Biochemist: The nanobody covers a patch of helices and loops on subunit IIB of a PTS sugar transporter from Bacillales, a surface mixing methionines and other nonpolar residues with serines and glutamines.

The target sequence is: MKLLLVCSAGMSTSILVNKMQQAAAENDVTAEIHAIAESDLQQHVEGSDVVLIGPQIRYLEKNIRQTVEPFGVKCDVMDQSAFGMMRGDQILEQARQLMK

The starting nanobody is: QVQLQESGGGLVQAGGSLRLSCAASGNISNIFLEGWYRQAPGKERELVAGIFSNGTTLYADSVKGRFTISRDNAKNTVYLQMNSLKPEDTAVYYCAVIIDDDDDSGGDGLYWGQGTQVTVSS

A model of the two together, with the target as the first chain:
């Protein structure tokens, strides 16, 4: 699974990506996880399976969905409770449920 | 090293209001979310409200329309105005911050205050 986390420009979610990678390893899930800025989405969306939108940029949800739809990429906004608790395992599971 | 000082908790009648305050000090330059969380007896800690550095806000569905989070940047203080309080809002309320920190200090990115009790009587 190739997963893009779309965040604010100039912000890093490296701690969240690390927690999600740890959850993937602990559960034997094959996942390629990248955090990118919304401005870079067009360059990375092709070949991705899932895009999760950061809650801090939820106001861009419509634009992001329009960008990813032509590529058949699954898209959702990150669960705000899981994000607020930095639950990388729950955010990874949200992405996996979108693939089903 | 972030220091969080919570205040404003207490006992209030159902339908009443309280205002919680959280003053942050120390190394606060990398905070990207400041929030209020709560833990009722026998329950897990949950996000109540948060405010991002870009001003975007989050609210749990159970508090939307009743609680308002706001920020005073001059005081490095975040407030939670709690209106129309219900007995179900009874919990210890924690201020917390999420810091985007790449250093290998072993943190989970969340830094917690000491908690303040809110009790809503019927």
């Amino acid at each position: 699974m190739k997963l893009l986390l779309v965040c604010s420009a100039g912000m890093s979610t490296s701690i969240l990506v690390n927690k999600m990678q740890q959850a993937a390893a602990e559960n034997d899930v094959t996942a390629e996880i990248h955090a990118i800025a919304e401005s870079d989405l067009q360059q990375h969306v092709e070949g991705s399976d899932v895009v999760l939108i950061g809650p801090q940029i939820r106001y861009l949800e419509k634009n992001i969905r329009q960008t990813v739809e032509p590529f058949g990429v699954k898209c959702d906004v990150m669960d705000q409770s899981a994000f607020g608790m930095m639950r990388g395992d729950q955010i990874l599971e949200q992405a996996r449920q979108l693939m089903k | 090293q972030v220091q969080l000082q919570e205040s404003g908790g207490g006992l209030v009648q159902a339908g009443g209001s309280l205002r919680l305050s959280c003053a942050a000090s120390g190394n606060i330059s990398n905070i990207f979310l400041e929030g209020w969380y709560r833990q009722a007896p026998g329950k897990e800690r949950e996000l109540v409200a948060g405010i991002f550095s870009n001003g975007t806000t989050l609210y749990a569905d159970s508090v939307k329309g009743r609680f308002t989070i706001s920020r005073d940047n001059a005081k490095n203080t975040v407030y939670l105005q709690m209106n129309s309080l219900k007995p179900e809002d009874t919990a210890v309320y924690y201020c917390a911050v999420i810091i985007d920190d790449d250093d290998d200090s072993g943190g989970d990115g969340l830094y917690w205050g000491q908690g303040t009790q809110v009790t809503v009587s019927s």

Structural biologist: Numbering runs sequentially along each chain, not by an antibody scheme. All structures and binding effects here are computed, and only experiments could confirm them. Each trial is compared with the baseline, the best design so far.

Biochemist: The first trial puts tyrosine in place of the binder's Leu58, which rests on the target's Pro55 and Gln80, and methionine in place of Ile98, which meets the target's Gly84 and Met86. What happens?

Structural biologist: The pair is predicted to impair binding severely. No reliable pose emerges, and either change could be responsible.

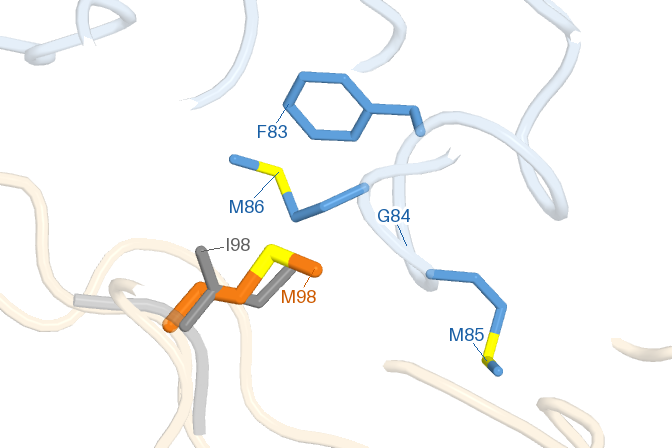
Methionine in place of Ile98 near target Gly84 and Met86, with old side chains gray, new ones orange and target residues blue. Dashes in these pictures mark polar contacts in a single prediction; the text counts only contacts that most of the models share.

Biochemist: What about leucine in place of both Tyr59, whose backbone hydrogen-bonds to target Gln80, and Ile99, which grazes target Ile15?

Structural biologist: Binding is predicted to improve, and both join the baseline. The backbone bond survives, Leu99 brushes target Ser12 and Ile15, and the binder's Gly107 gains a backbone bond to target Lys19. CDR3 may settle better, but neither leucine can take sole credit.

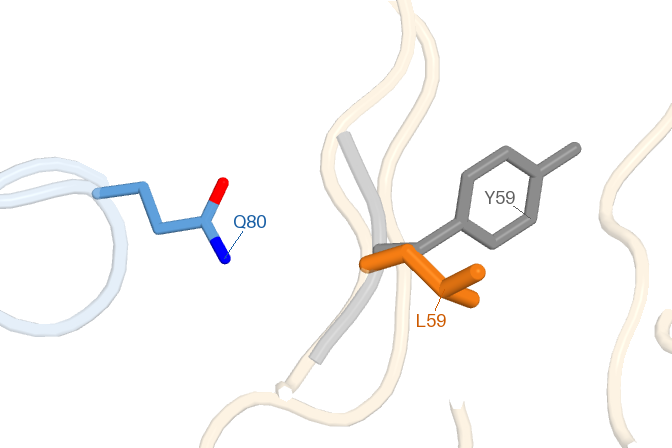
Leucine in place of Tyr59, beside target Gln80.

Biochemist: And glutamate in place of Asp100, which touches target Gly10 and Met11 and bonds to the backbone of Met11 and Ser12?

Structural biologist: That is predicted to impair binding greatly. The nanobody docks differently, with Glu100 only skimming target Gln56. The extra length may suit that loop poorly in this design.

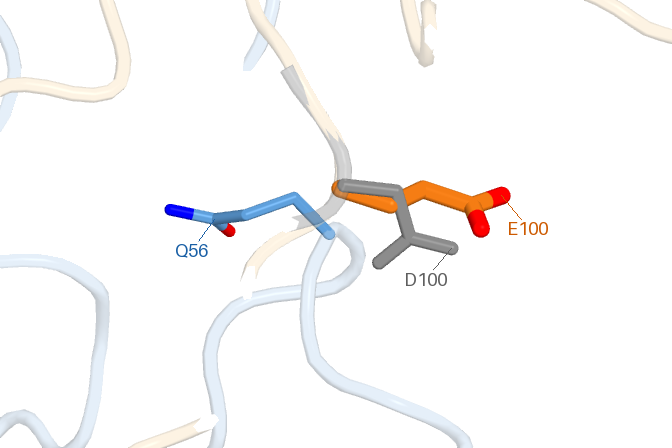
Glutamate in place of Asp100 near target Gln56, with the old binder overlaid.

Biochemist: Valine in place of Phe32 in CDR1? The ring lies against target Gln56 and Phe83.

Structural biologist: Valine is predicted to improve binding and is carried forward. It touches target Met11, while the binder's Ile98 gains contact with target Gly84. A smaller nonpolar group may let the surfaces fit more closely.

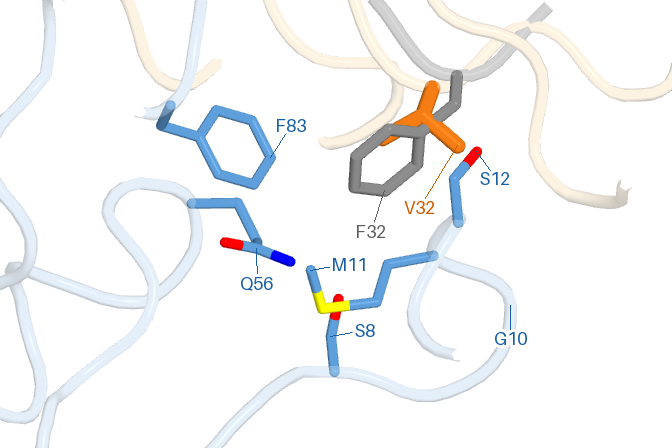
Valine in place of Phe32, among target Met11, Gln56 and Phe83.

Biochemist: Suppose aspartate goes in place of Asn54, which bonds to target Gln56's backbone, with glutamate in place of Asp100, which touches target Gly10 and Met11.

Structural biologist: Predicted binding is about level, so the baseline stands. Asp54 bonds to Gln56 and Glu100 meets Ser12, while other contacts come and go. Glutamate is evidently tolerable here, perhaps because of Val32 or Asp54.

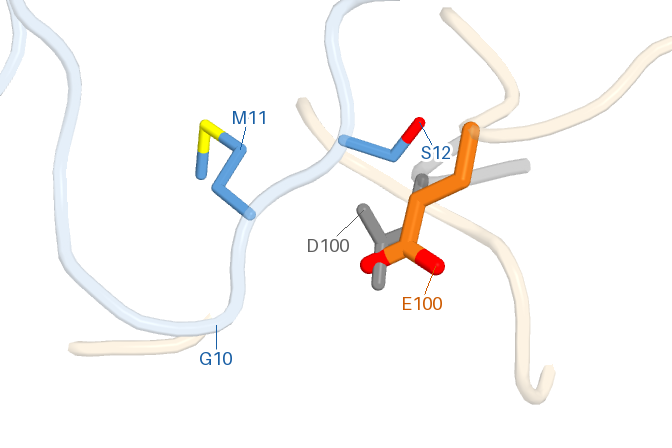
Glutamate in place of Asp100, by target Gly10, Met11 and Ser12.

Biochemist: How about glutamine in place of Phe52, which sits against target Pro55, Gln56 and Phe83?

Structural biologist: It is predicted to impair binding sharply, leaving no trustworthy pose. A flexible amide probably cannot replace a ring against proline and phenylalanine.

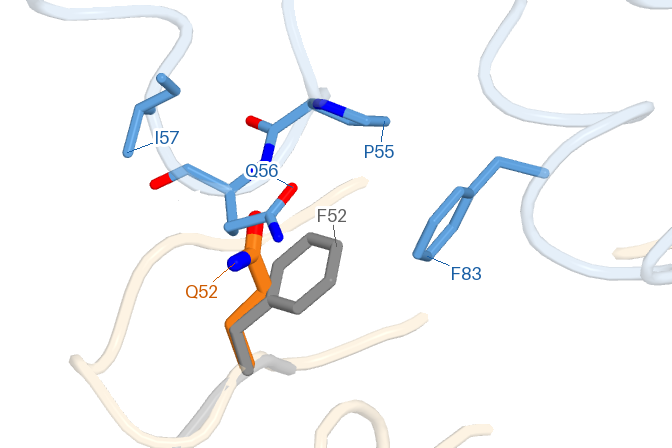
Glutamine in place of Phe52, overlaid on the baseline pose by target Pro55, Gln56 and Phe83.

Biochemist: Then tyrosine in place of that same Phe52, and also of Leu33, which just reaches target Gly84?

Structural biologist: Together they are predicted to impair binding badly. The docking becomes uncertain. The added hydroxyl at 52 or the bulk at 33 might crowd the interface.

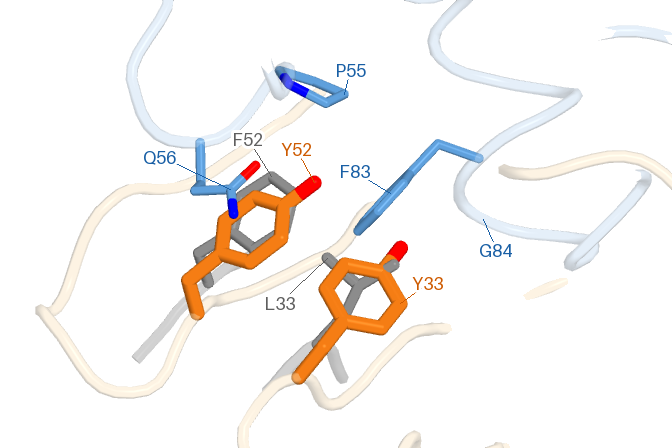
Tyrosines in place of Phe52 and Leu33, near target Pro55, Phe83 and Gly84.

Biochemist: Take threonine in place of Val32, which touches target Met11, and tyrosine in place of Asn54, bonded to target Gln56's backbone.

Structural biologist: This is predicted to impair binding heavily, with no dependable pose. Polarity beside the methionine could hurt, as could swapping a small amide for a ring.

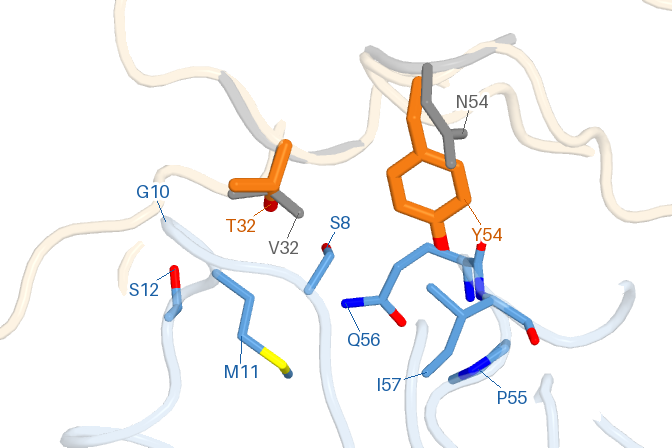
Tyrosine in place of Asn54 and threonine in place of Val32, overlaid near target Met11 and Gln56.

Biochemist: What if threonine in place of Val32 comes with valine in place of Leu110, the CDR3 residue against target Met85?

Structural biologist: The changes are predicted to impair binding considerably. Thr32 only grazes target Met11 and Ser12, and Val110 scarcely reaches Met86. Both sites seem to lose nonpolar contact.

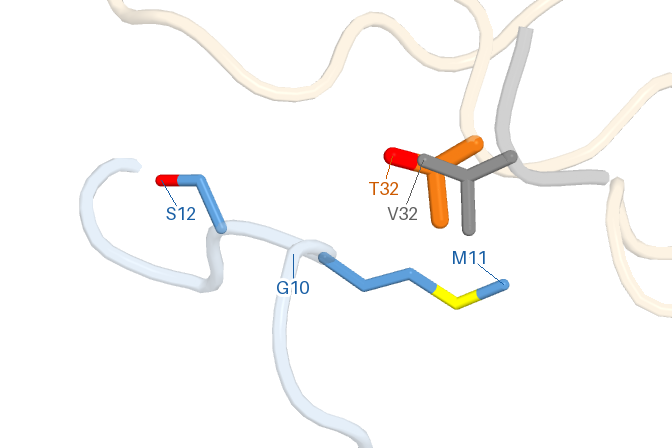
Threonine in place of Val32, by target Gly10, Met11 and Ser12.

Biochemist: Consider aspartate in place of Phe52, over target Pro55, Gln56 and Phe83, plus tyrosine in place of Gly107, lightly touching target Ile15 and Lys19.

Structural biologist: They are predicted to impair binding drastically, and no convincing pose remains. Burying a charge on that largely nonpolar patch is probably costly, though the tyrosine may contribute.

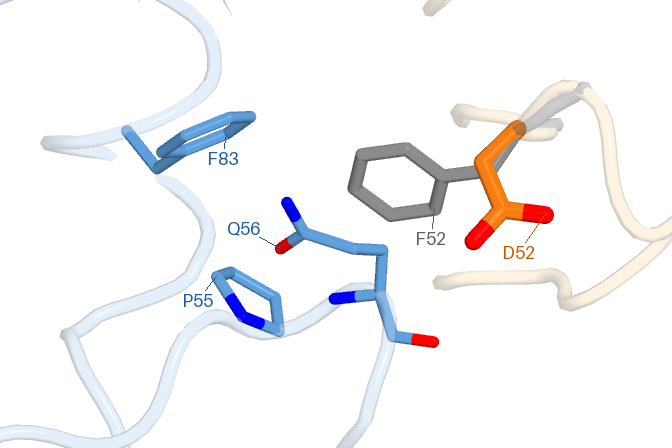
Aspartate in place of Phe52, overlaid by target Pro55, Gln56 and Phe83.

Biochemist: Isoleucine in place of Asp102, which leans on target Ile15?

Structural biologist: Predicted binding hardly moves, and the change is not kept. Ile102 makes no lasting target contact, suggesting a peripheral position.

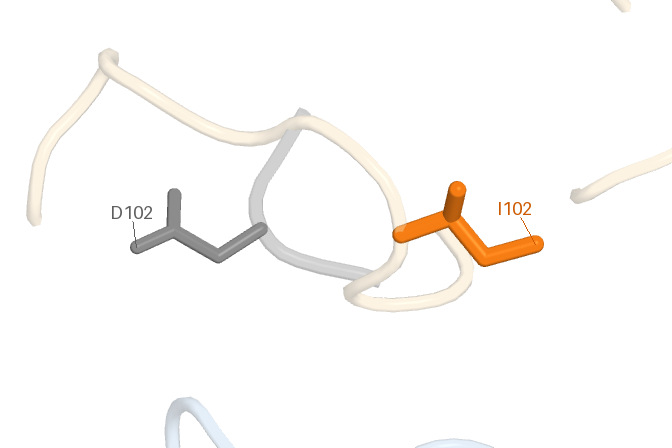
Isoleucine in place of Asp102 with the old binder overlaid, and no target residue close enough to draw.

Biochemist: And asparagine in place of Asp100, beside target Gly10 and Met11, with tryptophan in place of Leu110, on target Met85?

Structural biologist: The combination is predicted to impair binding greatly. Asn100 bonds to target Ser12 and Ser14, and Trp110 covers Met85 and Met86, but the pose shifts and the binder's Tyr37 and Ile98 stop pressing on target Gly84. The lost charge or the large indole could be the cause.

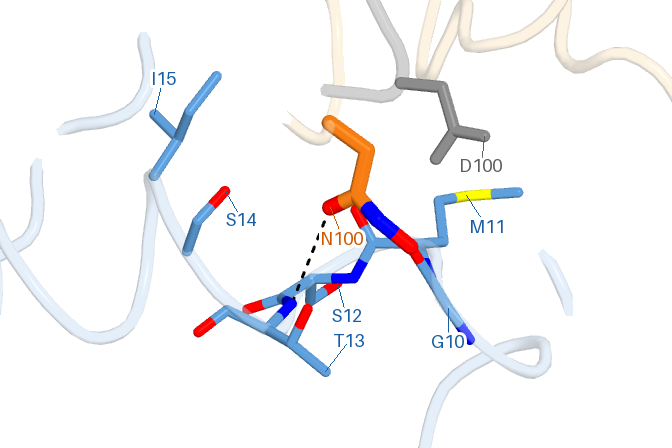
Asparagine in place of Asp100, along target Gly10 to Ile15.

Biochemist: What of proline in place of Ser53, which has no steady target contact, and phenylalanine in place of Leu110, on target Met85?

Structural biologist: These are predicted to improve binding, and both enter the baseline. Pro53 meets target Met11, and Phe110 spans Met85 and Met86. The binder's Val32 gains Phe83, Phe52 gains Met11 and Asp100 bonds to Ser14's backbone, though Ile98 loses Gly84. Rings suit pliable methionines, which may explain the joint gain.

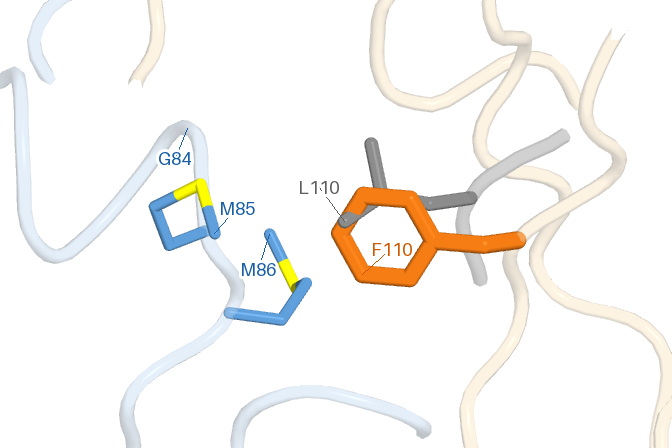
Phenylalanine in place of Leu110, by target Gly84, Met85 and Met86.

Biochemist: Isoleucine in place of Phe52, which now touches target Met11, Pro55, Gln56 and Phe83?

Structural biologist: It is predicted to impair binding severely. With no credible pose, nonpolar character alone seems insufficient; the broad, flat ring probably matters.

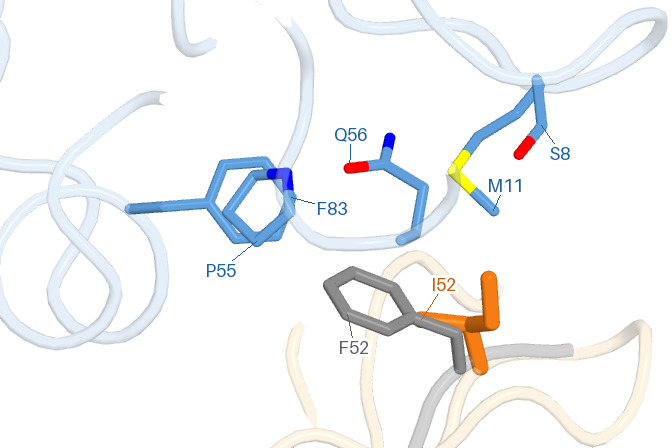
Isoleucine in place of Phe52, among target Met11, Pro55, Gln56 and Phe83.

Biochemist: How do lysine in place of that Phe52 and tyrosine in place of Val32, which also contacts target Phe83, fare?

Structural biologist: They are predicted to impair binding markedly, and the pose is unresolved. Lysine removes the ring and adds charge, while tyrosine restores bulk where valine is favored; either could explain it.

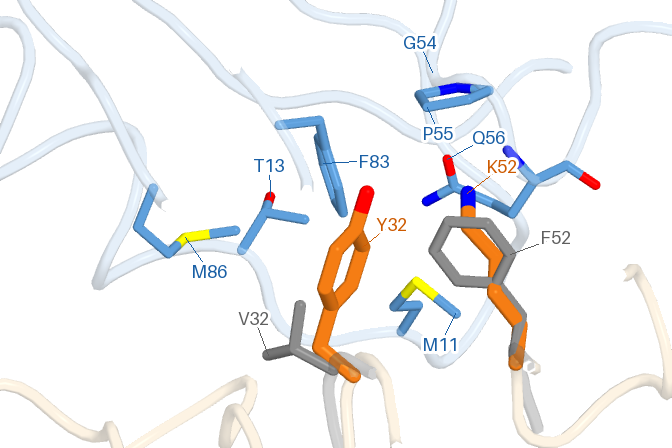
Tyrosine in place of Val32 and lysine in place of Phe52, overlaid near target Met11, Pro55 and Phe83.

Biochemist: Proline in place of Leu58, against target Pro55 and Gln80, and tyrosine in place of Leu59, whose backbone bonds to Gln80?

Structural biologist: The pair is predicted to impair binding greatly, giving no reliable pose. Since the starting design accommodates Tyr59, I suspect the proline distorts this strand.

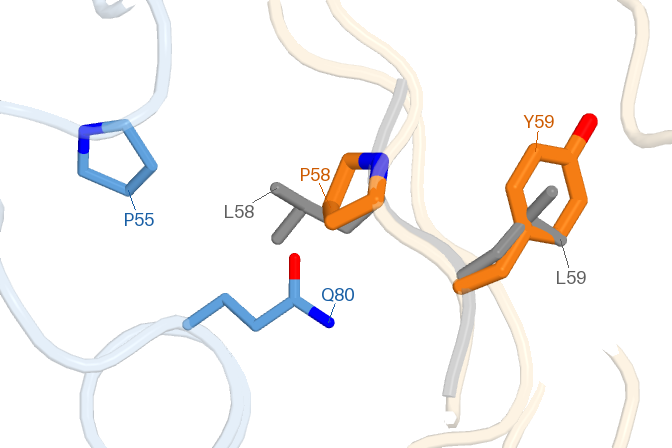
Proline in place of Leu58 and tyrosine in place of Leu59, overlaid by target Pro55 and Gln80.

Biochemist: What about tyrosine in place of Pro53, on target Met11, and threonine in place of Ile98, on target Met86?

Structural biologist: That is predicted to impair binding by a wide margin. Tyr53 keeps Met11, Thr98 bonds to target Gly84's backbone, and the binder's framework gains contacts. However, Val32 loses target Phe83, Phe52 loses Met11 and Asn54 loses its Gln56 bond, so loosening around CDR2 may outweigh the gains.

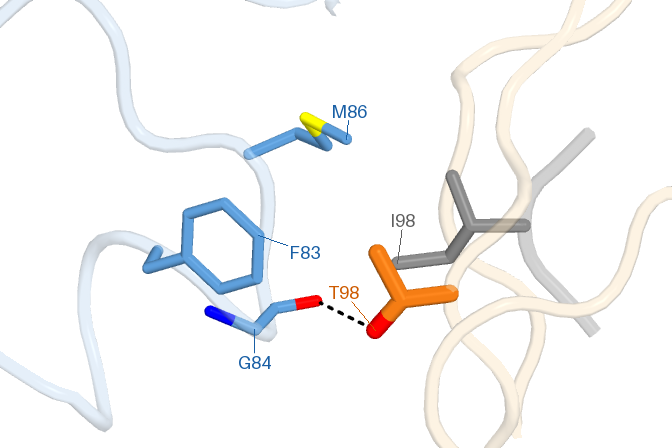
Threonine in place of Ile98, near target Phe83, Gly84 and Met86.

Biochemist: And glutamine in place of Leu59, backbone-bonded to target Gln80, with lysine in place of Gly107, which skims target Ile15 and Lys19?

Structural biologist: Predicted binding is essentially unchanged, so neither is adopted. Gln59 keeps the bond, which needs no particular side chain. Lys107 finds no steady partner, and Phe52 loses target Met11.

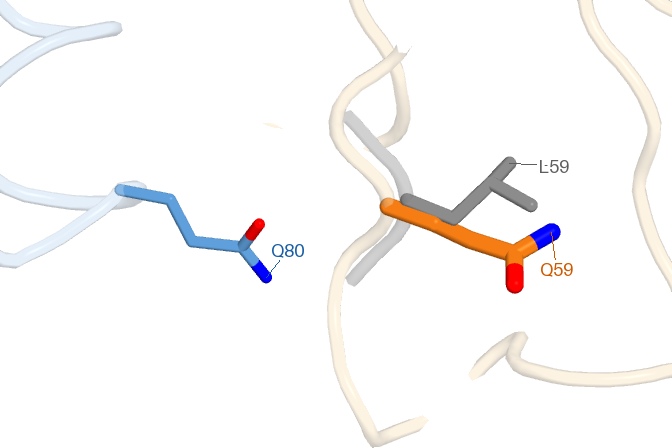
Glutamine in place of Leu59, beside target Gln80.

Biochemist: Which design comes out best overall?

Structural biologist: The one with Val32, Pro53, Leu59, Leu99 and Phe110. It is predicted to bind far better than the start, with a confidently modelled interface.

Its sequence is: QVQLQESGGGLVQAGGSLRLSCAASGNISNIVLEGWYRQAPGKERELVAGIFPNGTTLLADSVKGRFTISRDNAKNTVYLQMNSLKPEDTAVYYCAVILDDDDDSGGDGFYWGQGTQVTVSS

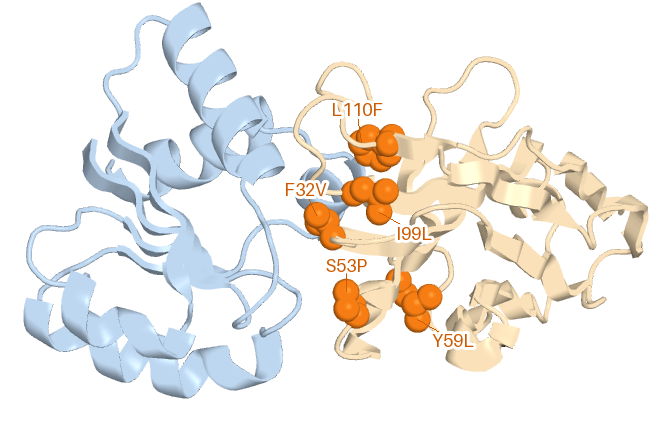
The final complex, target pale blue and binder pale orange, with side chains that differ from the start as orange spheres.

Biochemist: So what does this target want from a binder?

Structural biologist: The predictions favor nonpolar cover of the right size. The binder's Phe52 lies against target Met11, Pro55, Gln56 and Phe83, flanked by compact Val32, Pro53 and Leu58. Phe110, Ile98 and the framework's Tyr37 cover target Met85 and Met86 between them.

Hydrogen bonds, mostly to target backbone, complete the fit: Tyr37 to Gly84, Asn54 and Thr56 to Gln56, and the short, acidic Asp100 to Ser12, Ser14 and Ile15. Binder positions 59, 102 and 107 look more forgiving.

Above all, the predictions argue against replacing Phe52 or returning bulk to 32. Threonine at 32, tyrosine or proline at 58, and valine or tryptophan at 110 also look risky, though each appears only alongside another change.